# Tuning a nanobody against a putative pre-16S rRNA nuclease

The target is a putative pre-16S rRNA nuclease from the Parcubacteria group, possibly just one domain of it, and the binder is a 115-residue nanobody.

Target sequence: MKILAIDYGEKRIGLAVGDSGSKIAFSRGIIQNSAHVYEELKKFCVKESIEKIIVGLPLSLSGEDSEQTKGTRVFAERLHQEIGAPVEFIDERLTSVQAQKLHPEKEHIDDLAAALLLEQYFRS

Starting nanobody: QVQLQESGGGLVQAGGSLRLSCAVSGITVSSSILYWYRQAPGKQRELVAIISGDIPPEYADSAKGRFTISRDNTKNTVYLQMDNLKPEDTAVYYCNALRGITQYWGQGTQVTVSS

Co-folded model of the target and the binder:
């Protein structure tokens, strides 16, 4: 099963792809969160034969939605509507995603964060 | 219809133990991320524990060494074993599940720890 992982942000979206058989995640770059993002992602999903999408969910310590959390939920809902693939959240508070986001030599780490989300999903 | 039903709360003396249960229907605990939160009167709700898949559970600092989250996939139930309870553990405890893109909350169970 081909799986797309997304690290969603207001300005940029990081992408990673992997196969549930091999359980290996590959970074697939960063796209801009523009008005055309859903069309771009739809084309990407067709090109990569994506069958499931996972999205990192940045929950606050209380489990209440921050503004970033709310934006992520709206994005995931519309992504499901536009693409029709199953969409699942994974909790970013579960470990390795945050460790990679502290990587000092990367200017933009969004696609590396997406790859770590996908690796975490494979371990669940 | 998804339902989460907490039970096992009550009044206990300091130093005592309680086991909370969260019976889940409509979704499977094995395919969900499960949480315990708590909220004391007049305070912000706080995370207590997380269990997901086969990875080690995560705990808030206030719970480490005293509380244990676990699950029984055949009973579709999540547990919180609370040992060496303190008055500051007095709160409503909530079970929460994340499945797909949806979070589900229980109604909560009151835990009261007397000195």
């Amino acid at each position: 099963m081909k799986i797309l992982a997304i690290d969603y942000g207001e300005k940029r979206i990081g992408l990673a792809v992997g196969d549930s058989g091999s359980k290996i995640a590959f970074s697939r770059g960063i796209i801009q969160n523009s008005a055309h993002v859903y069309e771009e992602l739809k084309k990407f999903c067709v090109k990569e034969s994506i069958e499931k999408i996972i999205v990192g969910l940045p929950l606050s310590l209380s489990g209440e939605d921050s503004e970033q959390t709310k934006g992520t939920r709206v994005f995931a809902e519309r992504l499901h509507q536009e693409i029709g693939a199953p969409v699942e959240f994974i909790d970013e508070r579960l470990t390795s995603v945050q460790a990679q986001k502290l990587h000092p030599e990367k200017e933009h780490i969004d696609d590396l964060a997406a790859a770590l989300l996908l690796e975490q999903y494979f371990r669940s | 219809q998804v339902q989460l039903q907490e039970s096992g709360g009550g009044l206990v003396q300091a130093g005592g133990s309680l086991r909370l249960s969260c019976a889940v229907s409509g979704i499977t605990v094995s395919s969900s991320i499960l949480y315990w939160y708590r909220q004391a009167p007049g305070k912000q709700r706080e995370l207590v524990a997380i269990i997901s898949g086969d990875i080690p559970p995560e705990y808030a600092d206030s719970a480490k060494g005293r509380f244990t989250i676990s699950r029984d996939n055949t009973k579709n139930t999540v547990y919180l074993q609370m040992d060496n309870l303190k008055p500051e553990d007095t709160a409503v405890y909530y079970c929460n599940a994340l499945r797909g893109i949806t979070q589900y909350w229980g109604q909560g169970t009151q835990v009261t720890v007397s000195s």

Residues are numbered sequentially along each chain, with no antibody numbering scheme. Every structure here, and every gain, loss or tie in binding, is a computational estimate rather than a measurement.

The starting nanobody lays its CDR3 against a target strand. Its G100 forms a backbone hydrogen bond with target F89, flanked by the hydrophobic L98 and I101, while its Q103 hydrogen-bonds to R73 on a target helix. In CDR1, Y35 hydrogen-bonds to target D91. Nanobody I33, I50 and I55 gather around the target's helical L94, and framework residues Y37, Q44, R45 and L47 hold the target loop running from L61 to G63.

Each variant is built on the best design so far, called the parent, and compared with it.

## 1. S52Y

What's the call on S52Y: keep, cut or indifferent? Indifferent; predicted binding is about flat.

The CDR2 serine only grazes target L94 and S124. Tyrosine reaches further, resting against both and against I90, and hydrogen-bonds to S124. Nanobody I33 and I55 also pick up target I90 and Q120, respectively. These extra contacts bring no clear benefit, so the parent stays.

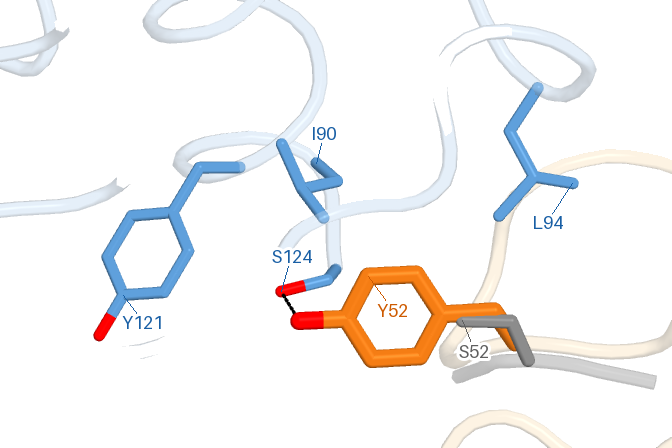
S52Y, with the old side chain in gray, the new one in orange, and target I90, L94, Y121 and S124 in blue. Here and below, any dashes link polar atoms that lie close in one sampled model; some don't hold up in repeat predictions, and the text doesn't count them.

## 2. I101A + T102S

Would I101A + T102S bind any differently from the parent? Yes, more weakly, the prediction says.

In CDR3, I101 covers target E77 and the V87–F89 stretch of strand, while T102 has no consistent partner. The variant cannot be placed reliably on the target. Shrinking isoleucine to alanine plausibly removes useful hydrophobic surface, though the serine may contribute too.

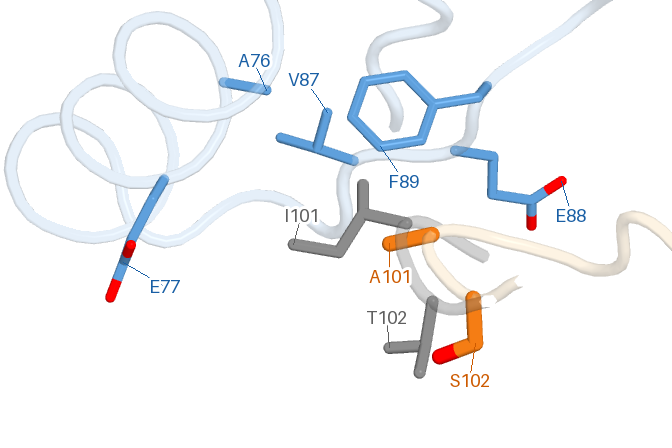
I101A + T102S beside target A76, E77, V87, E88 and F89.

## 3. I33T + I101F

What does I33T + I101F do to predicted binding? Decline, and a large one.

Threonine makes the CDR1 contact with target L94 smaller and more polar. Phenylalanine puts a rigid ring where I101 fits between helix and strand. Either could be disruptive, and no trustworthy pose emerges to tell them apart.

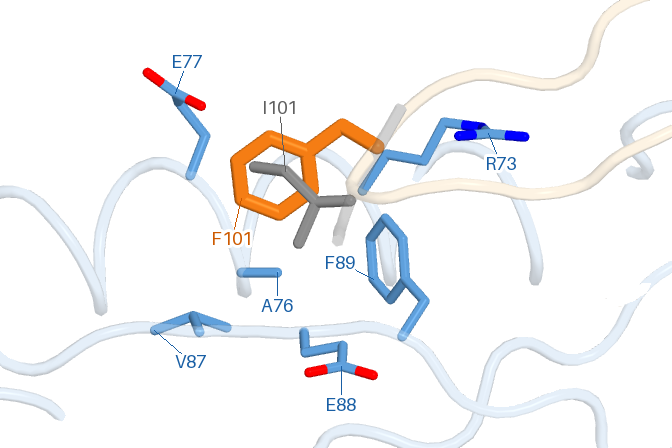
I101F among target R73, A76, E77, V87, E88 and F89.

## 4. Y35R + Q103W

Keep, cut or shrug at Y35R + Q103W? Cut; predicted binding worsens sharply.

Both substitutions replace hydrogen-bonding residues: Y35 pairs with target D91, and Q103 with target R73. Arginine might seem a natural partner for aspartate, but it lacks tyrosine's ring, and tryptophan lacks glutamine's acceptor oxygen. The binding mode becomes uncertain, and the blame cannot be divided from this pair alone.

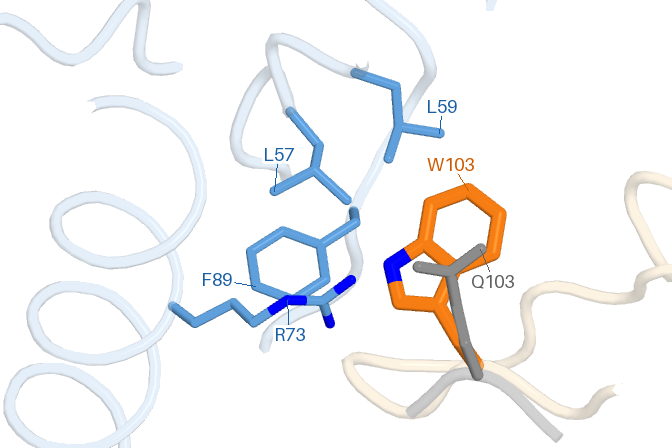
Q103W near target L57, L59, R73 and F89.

## 5. Y35G + I101V

Does Y35G + I101V change how well the nanobody is expected to bind? Yes, it should bind far more weakly.

Glycine removes the entire side chain that meets target D91, and valine shortens the one lying across target V87–F89. Trimming two contact points together may leave too little to hold the nanobody, which has no convincing placement.

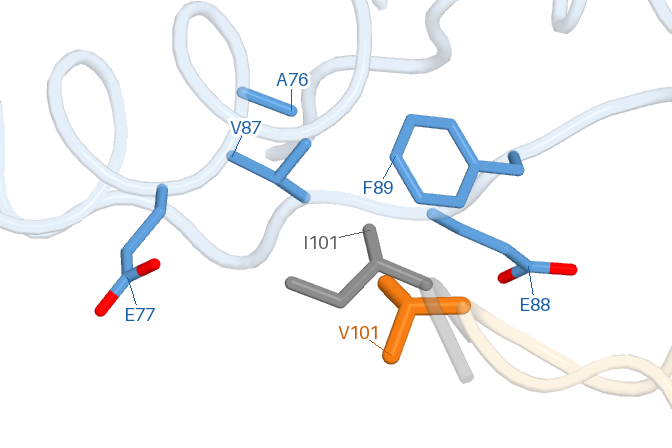
I101V with target A76, E77, V87, E88 and F89.

## 6. S52F + I55R + G100T

Which word sums up predicted binding for S52F + I55R + G100T? Decline.

In CDR2, a ring replaces the small S52, and a charge replaces I55 beside the target's hydrophobic L94. In CDR3, threonine adds a branched side chain where G100 meets the backbone of target F89. That could strain the pairing, but with three substitutions and an unresolved pose, it is only a guess.

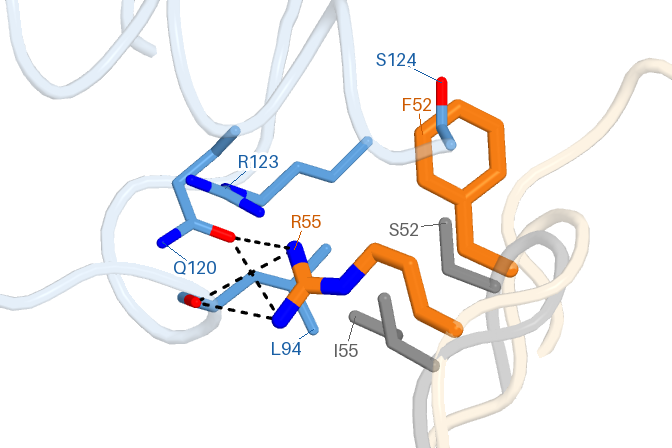
I55R + S52F near target L94, Q120, R123 and S124.

## 7. Y35K + L98E + I101Y

What's the verdict on Y35K + L98E + I101Y? Cut; modelled binding is much worse.

Lysine replaces the ring against target D91, glutamate puts a charge where L98 touches target F89, and tyrosine enlarges nanobody position 101. No dependable complex results. Burying a carboxylate against an aromatic ring is usually costly, although any of the three could be responsible.

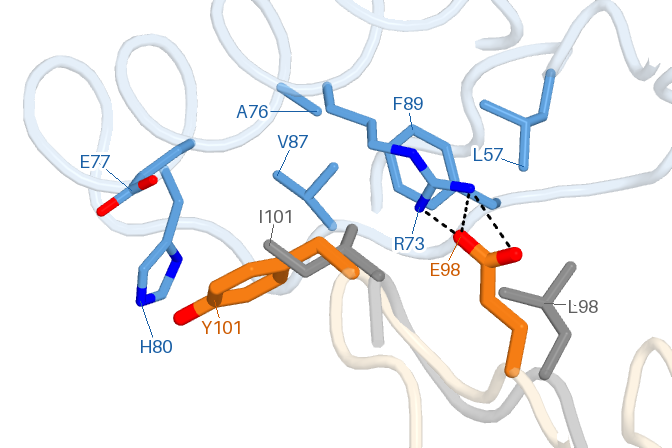
I101Y + L98E amid target L57, R73, A76, E77, H80, V87 and F89.

## 8. Q103W

Would Q103W on its own bind differently from the parent? Yes, far more weakly by prediction.

This isolates half of variant 4, and it is enough to leave the pose in doubt. Glutamine's amide can accept a hydrogen bond from target R73, whereas tryptophan's ring nitrogen only donates. The lost bond, the added bulk or both may be the cause.

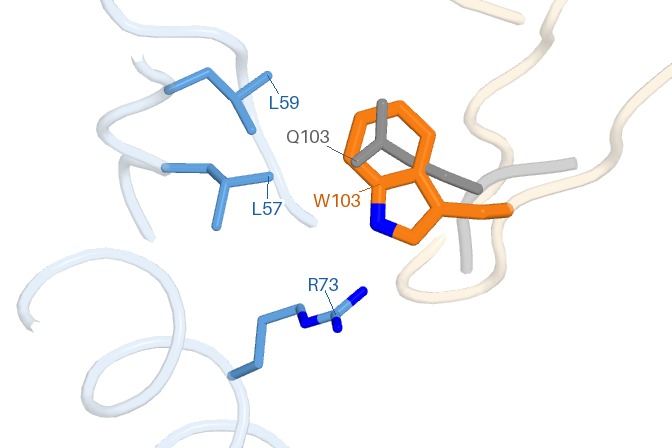
Q103W next to target L57, L59 and R73.

## 9. Q103V

A verdict on the predicted effect of Q103V? Decline, again a steep one.

Valine is small, yet the nanobody still finds no settled position, so bulk alone is an unlikely explanation at this site. Neither valine nor tryptophan can reproduce glutamine's hydrogen bond to target R73, which suggests that this bond helps anchor CDR3.

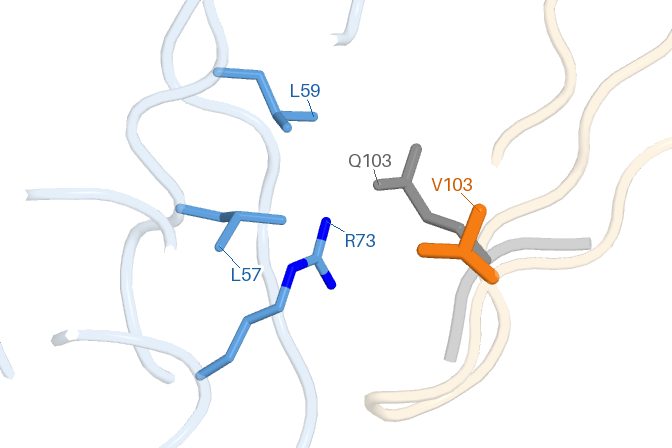
Q103V facing target L57, L59 and R73.

## 10. E58L + L98I + G100K

Is E58L + L98I + G100K one to keep, cut or shrug at? Cut; computed binding falls a long way.

E58 in CDR2 only skims target L94, while L98 and G100 both engage target F89. Isoleucine moves the branch at 98 closer to the backbone, and lysine adds a long, charged chain at 100. The CDR3 pair looks the likelier trouble, but there is no credible pose to check.

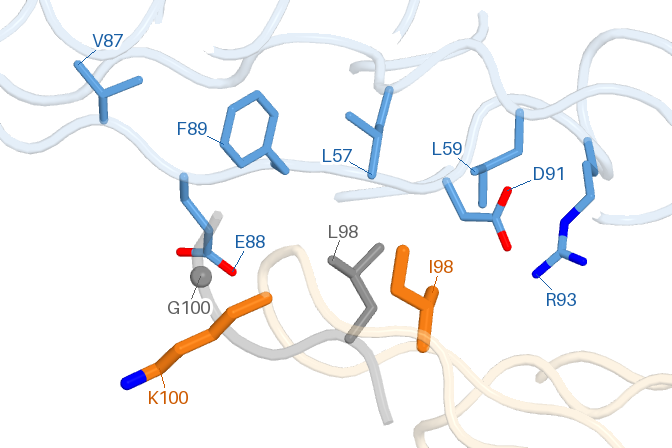
L98I + G100K with target L57, L59, V87, E88, F89, D91 and R93.

## 11. I33H + L98I + I101L

Should I33H + L98I + I101L bind any differently from the parent? Yes, much more weakly in the model.

Histidine brings a polar ring to the contact with target L94. The two CDR3 swaps preserve size and hydrophobicity but alter the branching around target F89. The complex can no longer be modelled with confidence, and no single substitution can be faulted.

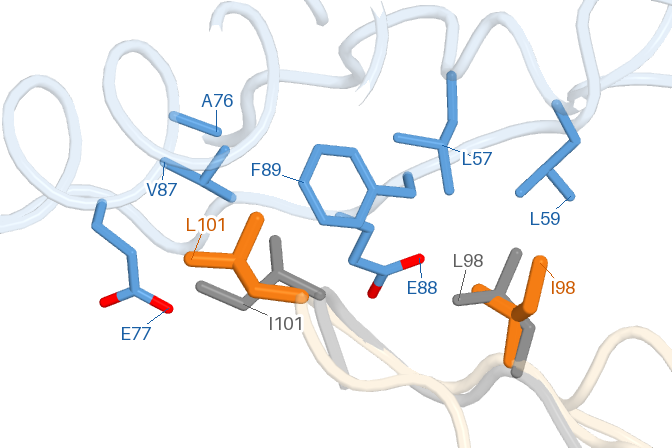
I101L + L98I against target L57, L59, A76, E77, V87, E88 and F89.

## 12. I33V + Y35I + G100S

How does predicted binding respond to I33V + Y35I + G100S? Decline, by a wide margin.

Valine shortens the contact with target L94, isoleucine cannot hydrogen-bond to target D91, and serine adds a side chain at the backbone pairing with target F89. The docking is again unclear. Every replacement of nanobody Y35 or G100 so far has fared poorly, though always alongside other substitutions.

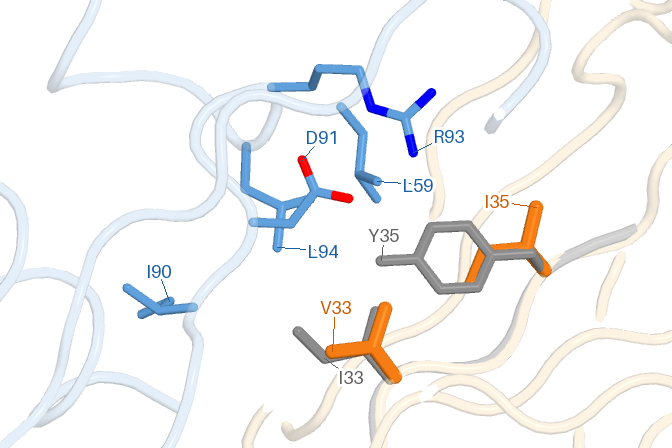
I33V + Y35I laid onto the parent's pose, near target L59, I90, D91, R93 and L94.

## 13. S52Y + I101L

What's the call on S52Y + I101L? Keep; predicted binding improves, and this becomes the parent.

Y52 repeats its contacts with target I90, L94 and S124, hydrogen bond included. L101 still covers target V87–F89 but lets go of E77. Elsewhere, nanobody R45 gains a salt bridge to target E64, and nanobody I55 trades target L94 for Q120.

Since S52Y alone was neutral, leucine seems to make the difference, perhaps by sitting more comfortably on the strand, though it may need the tyrosine. Its presence in variant 11 shows how a useful substitution can hide in a poor combination.

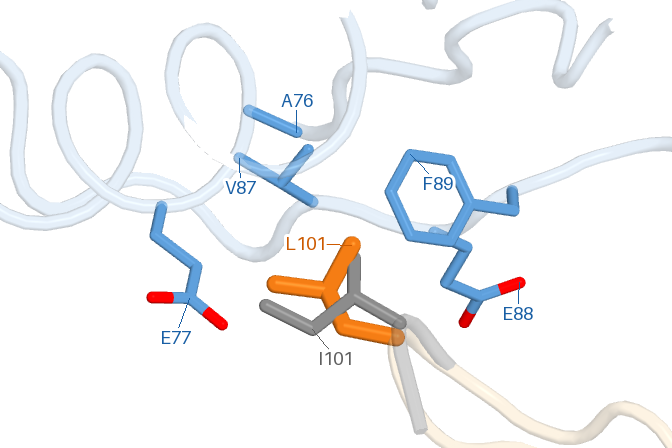
I101L alongside target A76, E77, V87, E88 and F89.

## 14. T102G

Would T102G bind any differently from this parent? Yes, more strongly, according to the prediction, so it is carried forward.

Neither threonine nor glycine at this CDR3 position holds a lasting contact with the target. Nanobody I55 actually loses its touch on target Q120, as does nanobody Q103 on target L59. The contacts don't explain the gain. Glycine may let the loop bend more easily between L101 and Q103.

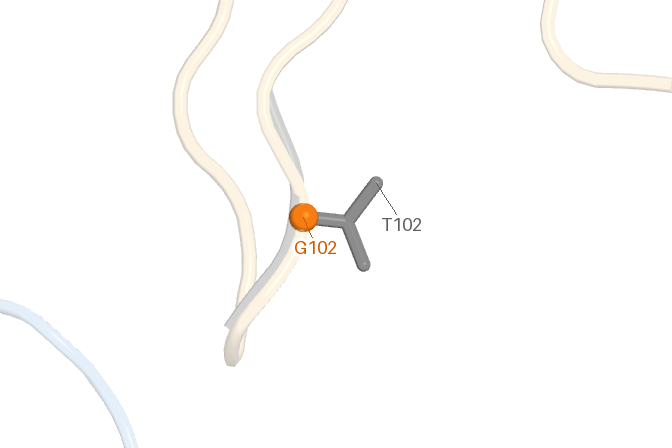
T102G, with no target residue close enough to draw.

## 15. L101T

What is the expected effect of L101T on binding? Decline.

The parent's leucine spans target A76, V87, E88 and F89, while threonine reaches only F89. Nanobody I55 regains target Q120, which evidently doesn't compensate. A short, polar side chain seems unable to fill this largely hydrophobic patch, so leucine stays.

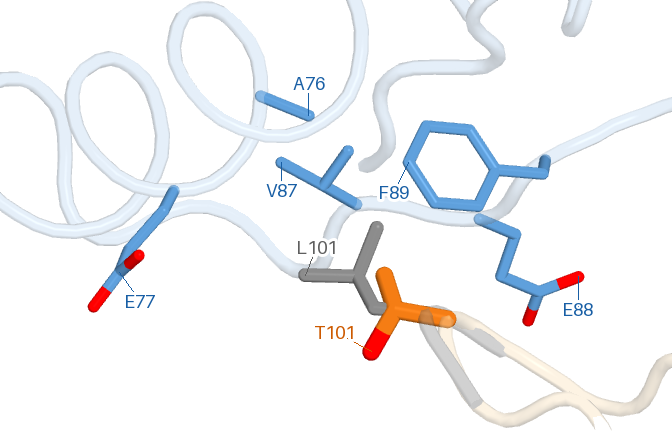
L101T by target A76, E77, V87, E88 and F89.

## 16. G53S + L98F + Q103E

Keep, cut or indifferent on G53S + L98F + Q103E? Cut; predicted binding drops heavily.

G53 in CDR2 just brushes target S124, L98 nestles against target L57 and F89, and Q103 bonds to target R73. Glutamate could in principle pair with that arginine, but the variant yields no reliable arrangement. The larger ring at 98 may crowd its site, so this doesn't settle whether glutamate alone would work.

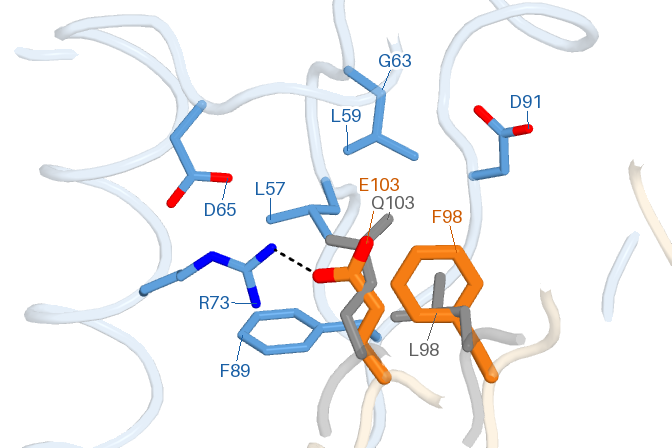
L98F + Q103E among target L57, L59, G63, D65, R73, F89 and D91.

## 17. I33A + L34M + E58W

Does I33A + L34M + E58W shift predicted binding? Yes, it strengthens it, and all three substitutions are kept.

Alanine gives up I33's contact with target L94. Neither M34 in CDR1 nor W58 in CDR2 touches the target consistently, and the only new contact is between nanobody L98 and target D91. A subtle adjustment within the nanobody is possible, but the contacts offer little explanation, and no one substitution can take the credit.

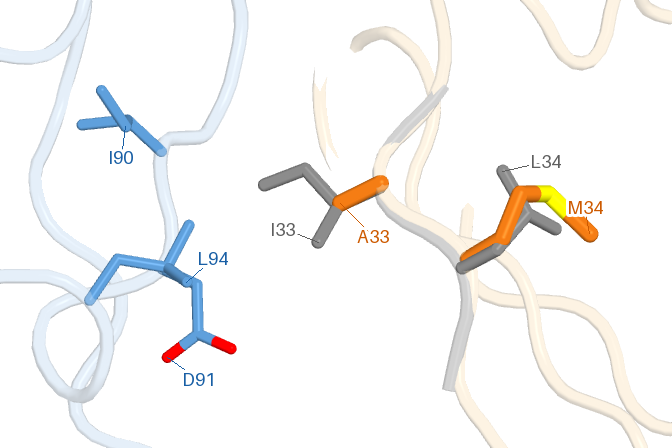
I33A + L34M near target I90, D91 and L94.

## What this target wants

The best design is variant 17, which carries I33A + L34M + S52Y + E58W + I101L + T102G. It has a confidently modelled interface and is predicted to bind far better than the starting nanobody.

Final nanobody: QVQLQESGGGLVQAGGSLRLSCAVSGITVSSSAMYWYRQAPGKQRELVAIIYGDIPPWYADSAKGRFTISRDNTKNTVYLQMDNLKPEDTAVYYCNALRGLGQYWGQGTQVTVSS

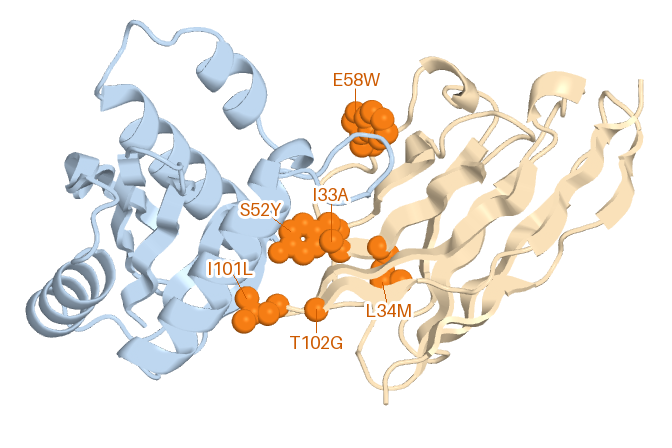
The final complex, with the target in pale blue, the nanobody in pale orange and the side chains that differ from the start as orange spheres.

The predictions favor a CDR3 fitted closely to the target's V87–D91 strand. That means leucine at nanobody 98 against target L57, F89 and D91, glycine at 100 pairing with the F89 backbone, and leucine at 101 covering V87–F89. Glycine at 102 helps without a direct contact. Two hydrogen bonds flank this core, from nanobody Q103 to target R73 and from nanobody Y35 to target D91.

Around the edges, nanobody I50 and Y52 cover target L94, and Y52 also bonds to S124, while position 33 can be as small as alanine. Framework residues Y37, Q44, R45, L47 and W105 hold the target's L61–G63 loop, with Y37 also bonding to target R93. These framework positions were never varied.

The predictions argue most directly against hydrophobic replacements for Q103 and a short, polar residue at 101. They also discourage replacing Y35, L98 or G100, or putting an aromatic ring at 101, although that evidence comes only from combined substitutions.